Engineer: The target is a methylated-DNA-[protein]-cysteine S-methyltransferase DNA binding domain-containing protein from Chloroflexota.

Target sequence: MAKSRSDEQLTYDVFDTDMGWVAIVGGDQGIVRASLPEATPETALDFVQPEVSMAIHSPDEYVDARMLIAAYCAGEAVDLTNIPIDTRDATPFTRNAWEACRSIPAGETRSYGWLAEQAGNVKAARGAGQAMARNKLALLVPCHRVVSSTGALHGFGGAGLPLKSRLLGMEANR

Starting binder: MSERVRELRRILRRFKKPGNLEMIREILRLMRGMDEEELEEIRRIFAELGLASTFYERLVEEVRR

Predicted complex (target, then binder):
Amino acid sequence: MAKSRSDEQLTYDVFDTDMGWVAIVGGDQGIVRASLPEATPETALDFVQPEVSMAIHSPDEYVDARMLIAAYCAGEAVDLTNIPIDTRDATPFTRNAWEACRSIPAGETRSYGWLAEQAGNVKAARGAGQAMARNKLALLVPCHRVVSSTGALHGFGGAGLPLKSRLLGMEANR
Amino acid sequence: MSERVRELRRILRRFKKPGNLEMIREILRLMRGMDEEELEEIRRIFAELGLASTFYERLVEEVRR
């Protein structure tokens, strides 16, 4: 039986990168929230509400993850998939969609239909889109790599389509 | 060139095989032991390998805390 999160003390860090400020919140089993790069630390922290309001600032806990994310934002070829994440609060469909999204290599994209199929319901492309729109783990679940079947870019959280295009372009150039 | 610098150079060359959390841990471990001359050698190695100078600066800032 999965351990209840209610007994965990959450911790967080917020830090600048070449692409902007990133906030991350974690517990005993991994990161539970991560923002996209944002213009200010306040905006990054807003993305990780409400979890960050219950968290203690503990930057020393995140040195390794902070540096790997910073390398990514500087354009280096890094793989963020071994940063531990904790998706216990997500529904099974959403968790499966996030896990499938995480498997998409940098420099590649997949359709929402592919994502729905991987999440266990080939007919649920709209639900897969909702799972991406509600992504709580930006960059670690690389929702920017999910695009329409025509390759068109659709809605993106945070800074919107310009950021999605920038992330895809950066990854294609690696 | 110190052995620590040589070891870090080997790790940084492998960064093209996507770097991961364990590689970052090793980079930080090795850099924490370096003096100023060694850190300057690492700056030159970053340039030689085409790695971002801003990433180098963030690593140095972290190990000098």
């Amino acid at each position: 039986m999965a351990k209840s999160r209610s007994d965990e003390q959450l911790t967080y860090d917020v830090f600048d990168t070449d692409m902007g400020w990133v906030a991350i919140v974690g517990g005993d089993q991994g990161i539970v929230r991560a923002s996209l790069p944002e213009a200010t630390p306040e905006t990054a922290l807003d993305f990780v509400q409400p979890e960050v309001s219950m968290a203690i600032h503990s930057p020393d806990e995140y040195v390794d993850a902070r540096m790997l994310i910073a390398a990514y934002c500087a354009g280096e070829a890094v793989d963020l998939t071994n940063i531990p994440i904790d998706t216990r609060d997500a529904t099974p469909f959403t968790r499966n969609a996030w896990e499938a999204c995480r498997s998409i290599p940098a420099g590649e994209t997949r359709s929402y239909g592919w994502l729905a199929e991987q999440a266990g319901n080939v007919k649920a492309a709209r639900g897969a889109g909702q799972a991406m729109a509600r992504n709580k783990l930006a960059l670690l679940v690389p929702c920017h790599r999910v695009v329409s079947s025509t390759g068109a870019l659709h809605g993106f959280g945070g800074a919107g389509l310009p950021l999605k295009s920038r992330l895809l372009g950066m990854e294609a150039n690696r | 060139m110190s052995e620590r610098v040589r070891e870090l150079r080997r790790i940084l060359r492998r960064f093209k095989k996507p770097g991961n959390l364990e590689m970052i841990r090793e980079i930080l471990r090795l850099m924490r032991g370096m003096d100023e001359e060694e850190l300057e050698e690492i700056r030159r190695i970053f340039a030689e390998l085409g790695l971002a100078s801003t990433f180098y600066e963030r690593l140095v800032e972290e190990v000098r805390r």

Analyst: Every structure and effect here is predicted, and none comes from measurement.

Engineer: What does Leu21Phe do in the binder's second helix?

Analyst: The mutant is less likely to bind, by the model. Like leucine, the ring rests on target Asp64, Leu68, Asn82 and Ile83, but the backbone hydrogen bond to Asn82 disappears. Binder Gly19 also loses its backbone bonds to target Ala77 and Asp79, and binder Leu28 leaves target Met67. The extra bulk probably displaces the neighboring loop.

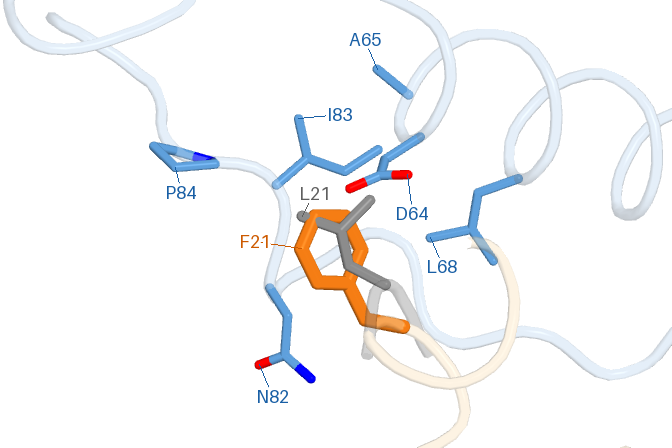
Leu21Phe near target Asp64, Leu68, Asn82 and Ile83, with the old side chain gray, the new one orange and target residues blue. The close-ups each come from a single predicted structure, whose polar contacts are dashed; the description keeps to bonds found in a majority of the models.

Engineer: And Glu22Trp/Glu62Leu, in the second and fourth helices?

Analyst: Binding becomes far less likely, and the model finds no reliable arrangement. Binder Glu22 only grazes target Asn82, whereas Glu62 lies against target Val63 and Met67 and forms a salt bridge with Arg66. Leucine cannot make that bridge, though either substitution could be responsible.

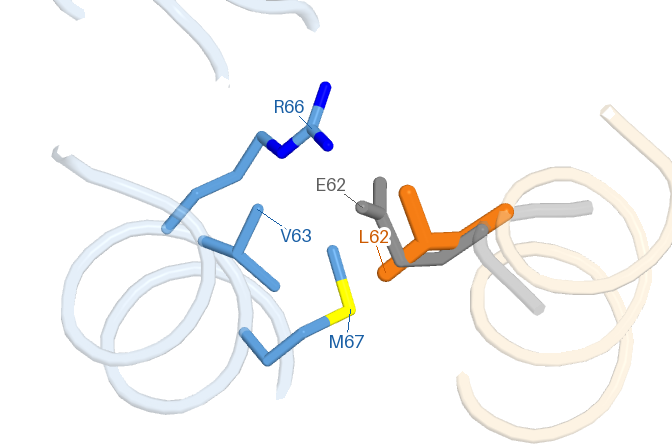
Glu62Leu beside target Val63, Arg66 and Met67.

Engineer: How about Leu51Lys, in the loop before the fourth helix?

Analyst: The model makes it less likely to bind than the parent. Lysine keeps leucine's contact with target Glu76 and adds a salt bridge, and binder Phe55 reaches Glu76 too. These gains leave the decline unexplained.

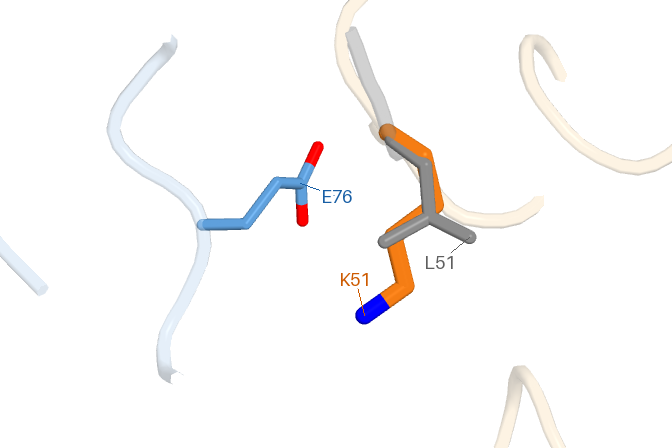
Leu51Lys beside target Glu76.

Engineer: What about Gly50Val/Glu62Tyr?

Analyst: This pair is far less likely to bind, by the model, with no dependable placement. Binder Gly50 hardly meets target Glu76, but valine might strain its loop, while tyrosine removes the charge facing target Arg66. Their effects can't be separated.

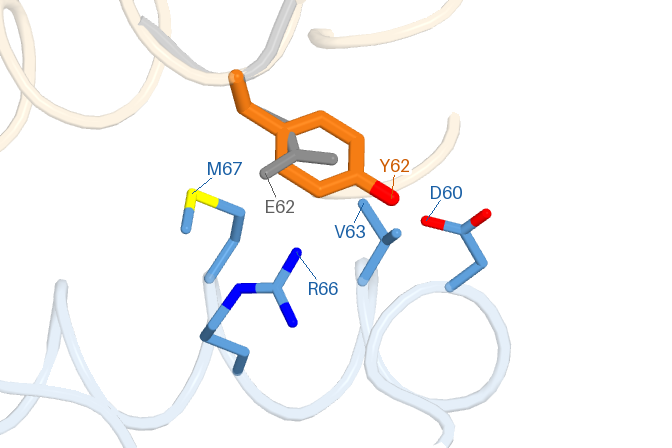
Glu62Tyr laid onto the parent's pose, near target Asp60, Val63, Arg66 and Met67.

Engineer: What happens with Glu22Gln/Arg58Lys?

Analyst: The predicted likelihood of binding rises, so this becomes the parent. Binder position 22 goes from brushing target Asn82 to having no stable contact. In the fourth helix, Lys58 keeps arginine's hydrogen bond to the target's Asp16 backbone and its contact with Thr17, but gives up salt bridges with Asp16 and Asp18. The contacts don't account for the gain, and neither substitution can be credited alone.

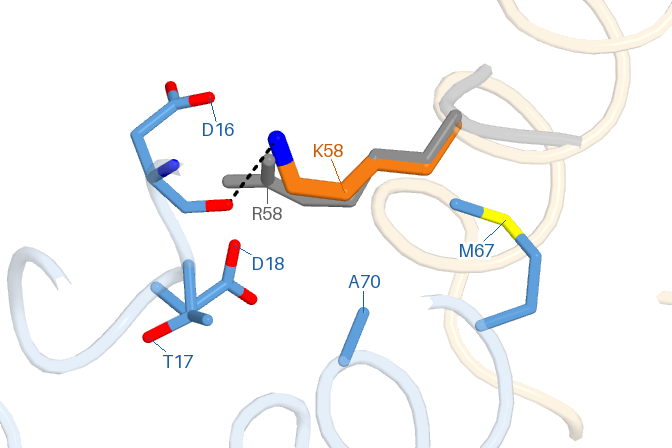
Arg58Lys among target Asp16, Thr17, Asp18, Met67 and Ala70.

Engineer: How does Ile24Met fare in the second helix?

Analyst: It is far less likely to bind, by the model, which cannot settle on a complex. Binder Ile24 nestles against target Asp64, Met67 and Leu68. Methionine is also hydrophobic, but its longer, flexible chain may fit this spot poorly.

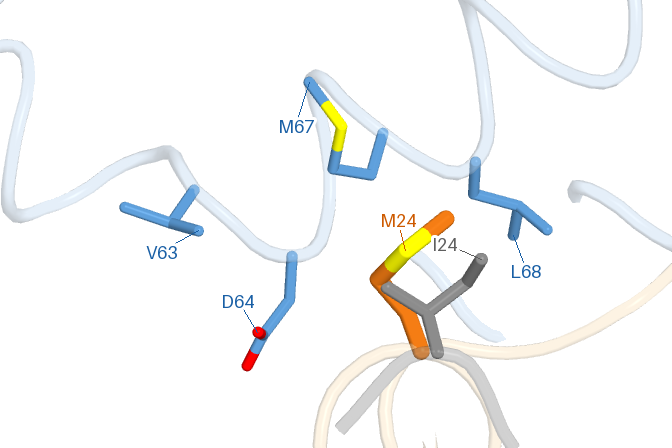
Ile24Met laid onto the parent's pose, near target Val63, Asp64, Met67 and Leu68.

Engineer: And Glu62Gln by itself?

Analyst: Predicted binding is far less likely, with no trustworthy pose. Glutamine nearly matches glutamate in shape but is neutral, so the salt bridge with target Arg66 appears important. That also fits the leucine and tyrosine mutants, which both remove this charge.

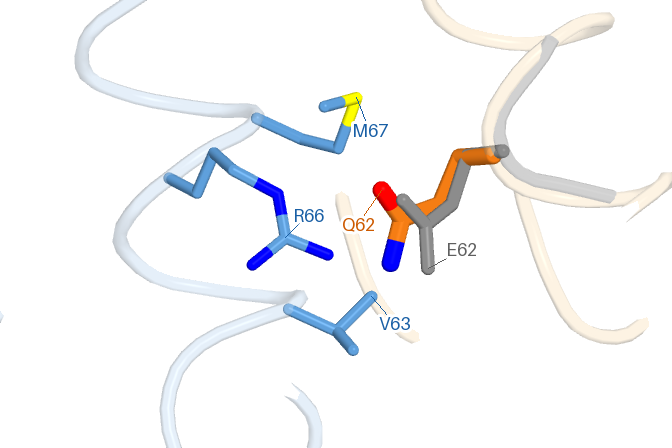
Glu62Gln laid onto the parent's pose, beside target Val63, Arg66 and Met67.

Engineer: What does Arg25Ile do in the second helix?

Analyst: It leaves the binder far less likely to bind, by the model. Isoleucine still touches target Asp64, but arginine's salt bridge is gone. Binder Leu21 also loses target Ile83, and binder Ile24 loses Asp64. A branched, wholly nonpolar side chain may suit this acidic site badly.

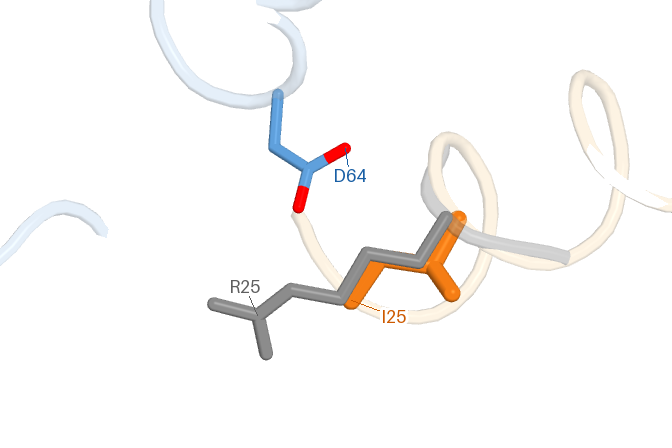
Arg25Ile beside target Asp64.

Engineer: And Lys58Leu?

Analyst: The modelled chance of binding falls steeply, and no convincing complex emerges. Leucine cannot donate the side-chain hydrogen bond that lysine and arginine offer the target's Asp16 backbone. This acidic stretch seems to want a long, positive partner.

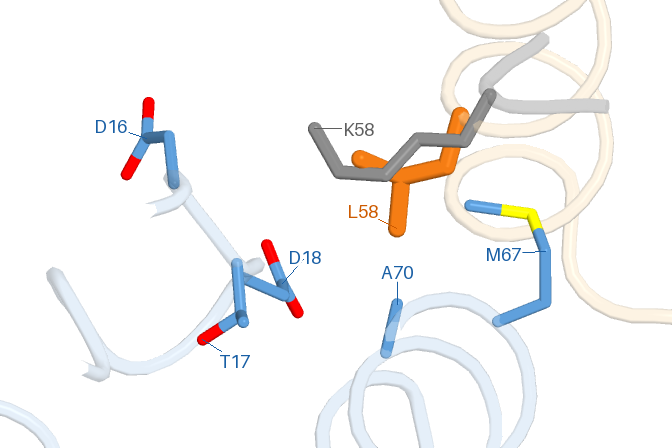
Lys58Leu among target Asp16, Thr17, Asp18, Met67 and Ala70.

Engineer: What about Pro18Asn, in the loop after the first helix?

Analyst: This mutant is more likely to bind, by the model, and takes over as parent. Proline presses on target Ala77, Val78 and Asp79, while asparagine only skims them. Elsewhere, binder Phe15 gains target Leu68, binder Lys16 forms a salt bridge with target Glu76, and binder Lys58 reaches target Met67 as binder Leu28 loses it. Removing the rigid proline may let the neighbors settle better.

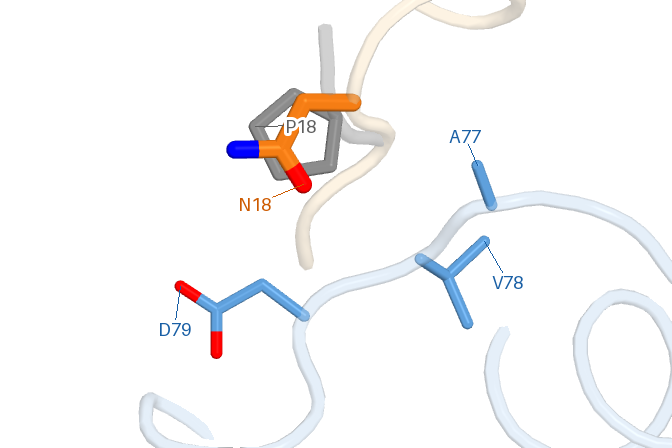
Pro18Asn beside target Ala77, Val78 and Asp79.

Engineer: How does Ile24Val/Arg25Tyr compare?

Analyst: It is about as likely to bind, by the model, so the parent stays. Valine keeps isoleucine's contacts with target Asp64, Met67 and Leu68. Tyrosine lies against Asp64 without a salt bridge, and binder Phe55 picks up Met67. The bridge is therefore dispensable, at least in this combination.

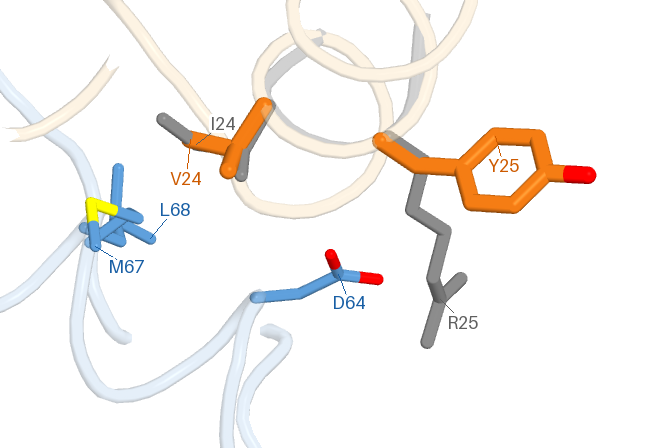
Ile24Val/Arg25Tyr near target Asp64, Met67 and Leu68.

Engineer: And Glu3Arg/Arg10Glu, in the first helix?

Analyst: The predicted likelihood of binding is essentially unchanged. Neither binder position has a lasting target contact before or after, and the swap preserves net charge.

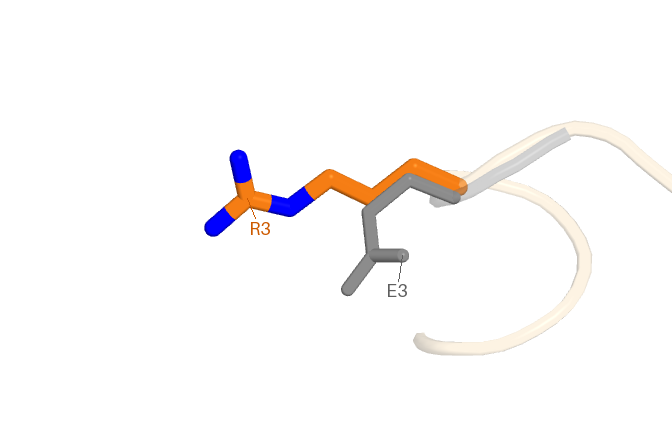
Glu3Arg, with no target residue close enough to draw.

Engineer: What does Leu59Trp do in the fourth helix?

Analyst: By the model, binding is far less likely. Tryptophan touches target Met67 as leucine does, but binder Lys58 loses that residue and binder Thr54 no longer rests against target Asp18. The large ring plausibly shifts the helix.

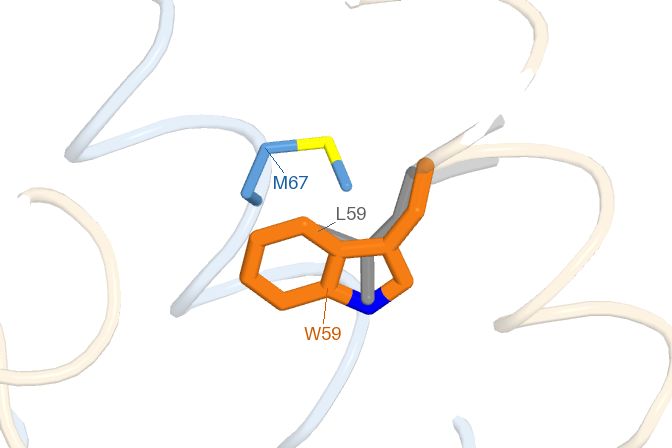
Leu59Trp beside target Met67.

Engineer: What about Ile24Leu/Leu28Trp, both in the second helix?

Analyst: Together they are less likely to bind, by the model. Leucine at 24 retains target Asp64, Met67 and Leu68. Binder position 28 goes from marginal contact to leaning on target Val63, which binder Glu62 loses. Tryptophan may crowd Glu62, though the change at 24 could also contribute.

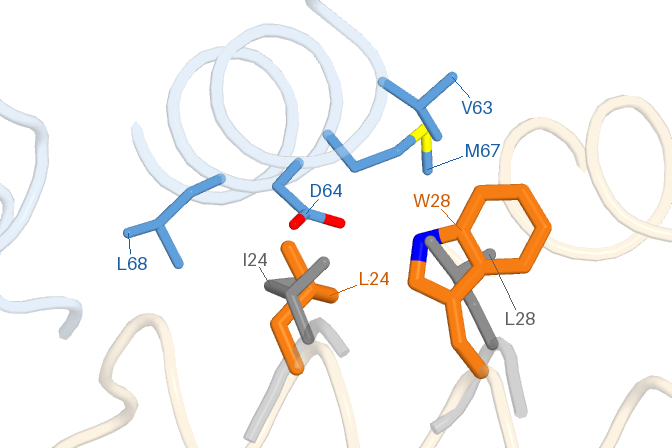
Ile24Leu/Leu28Trp near target Val63, Asp64, Met67 and Leu68.

Engineer: And Asn18Lys?

Analyst: The model rates it about equally likely to bind. Lysine makes firmer contact with target Asp79 than asparagine does, but forms no salt bridge. This fits the idea that leaving proline behind matters more than the particular polar replacement. The parent keeps Asn18.

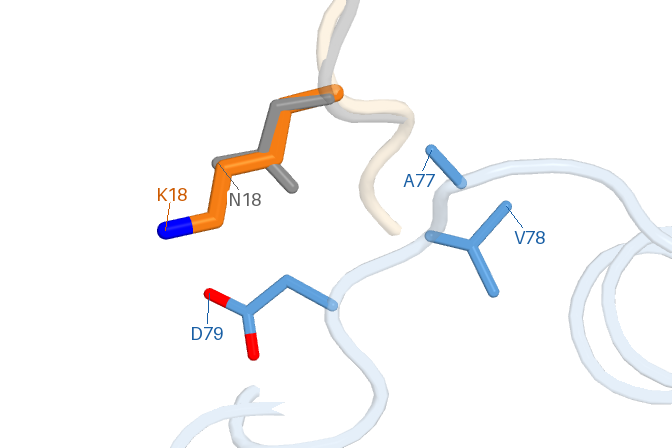
Asn18Lys beside target Ala77, Val78 and Asp79.

Engineer: How does Arg25His fare?

Analyst: Binding is about as likely as for the parent, by the model, and Arg25 stays. Histidine replaces the packing and salt bridge at target Asp64 with a hydrogen bond. Arginine, histidine and tyrosine all carry polar groups that isoleucine lacks, which may explain their tolerance.

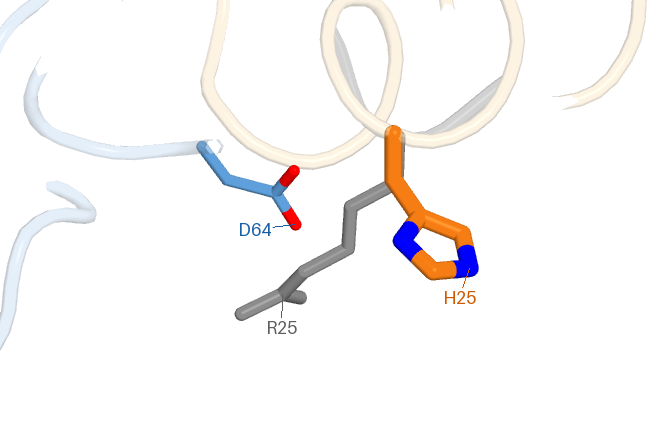
Arg25His beside target Asp64.

Engineer: And Leu21Trp/Ile24Tyr?

Analyst: The mutant is far less likely to bind, by the model, with no credible docking position. Two large rings replace compact side chains that both contact target Asp64 and Leu68. Crowding is a reasonable inference, although neither substitution is isolated.

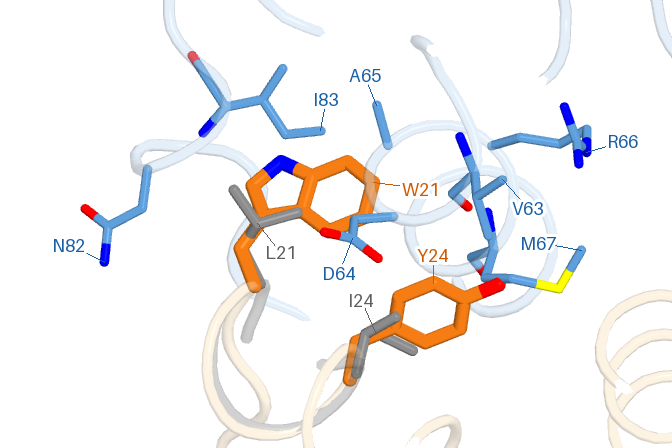
Leu21Trp/Ile24Tyr laid onto the parent's pose, near target Val63, Asp64, Arg66, Met67, Asn82 and Ile83.

Engineer: Which design comes out best overall?

Analyst: The one carrying Pro18Asn/Glu22Gln/Arg58Lys. By the model, it is far more likely to bind than the starting design, and its interface is confidently predicted.

Final binder: MSERVRELRRILRRFKKNGNLQMIREILRLMRGMDEEELEEIRRIFAELGLASTFYEKLVEEVRR

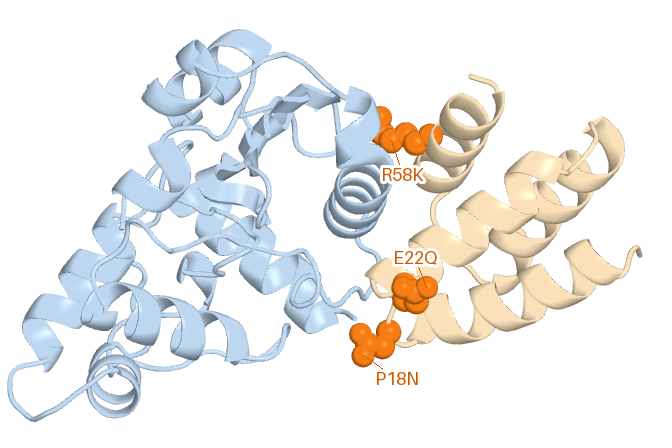
The final complex, with the target pale blue, the binder pale orange and side chains that differ from the start as orange spheres.

Engineer: So what does this target want from a binder?

Analyst: The predictions favor compact hydrophobic side chains at binder positions 21, 24 and 59, covering the patch around target Met67, Leu68 and Ile83. Binder Phe15 and Phe55 extend that cover to target Ala71.

Around this patch, they favor glutamate at binder 62 for target Arg66, a long positive residue at 58 for the target's Asp16 backbone, and a side chain with a polar group at 25 facing target Asp64. The target's loop from Glu76 to Asp79 takes backbone hydrogen bonds from binder Gly19 and Ala52 and a salt bridge from binder Lys16, with asparagine or lysine preferred to proline at binder 18.

They disfavor large rings at binder 21 and 59, methionine at 24, isoleucine at 25, leucine at 58 and a neutral residue at 62. Lysine at 51 is disfavored too, despite its added salt bridge.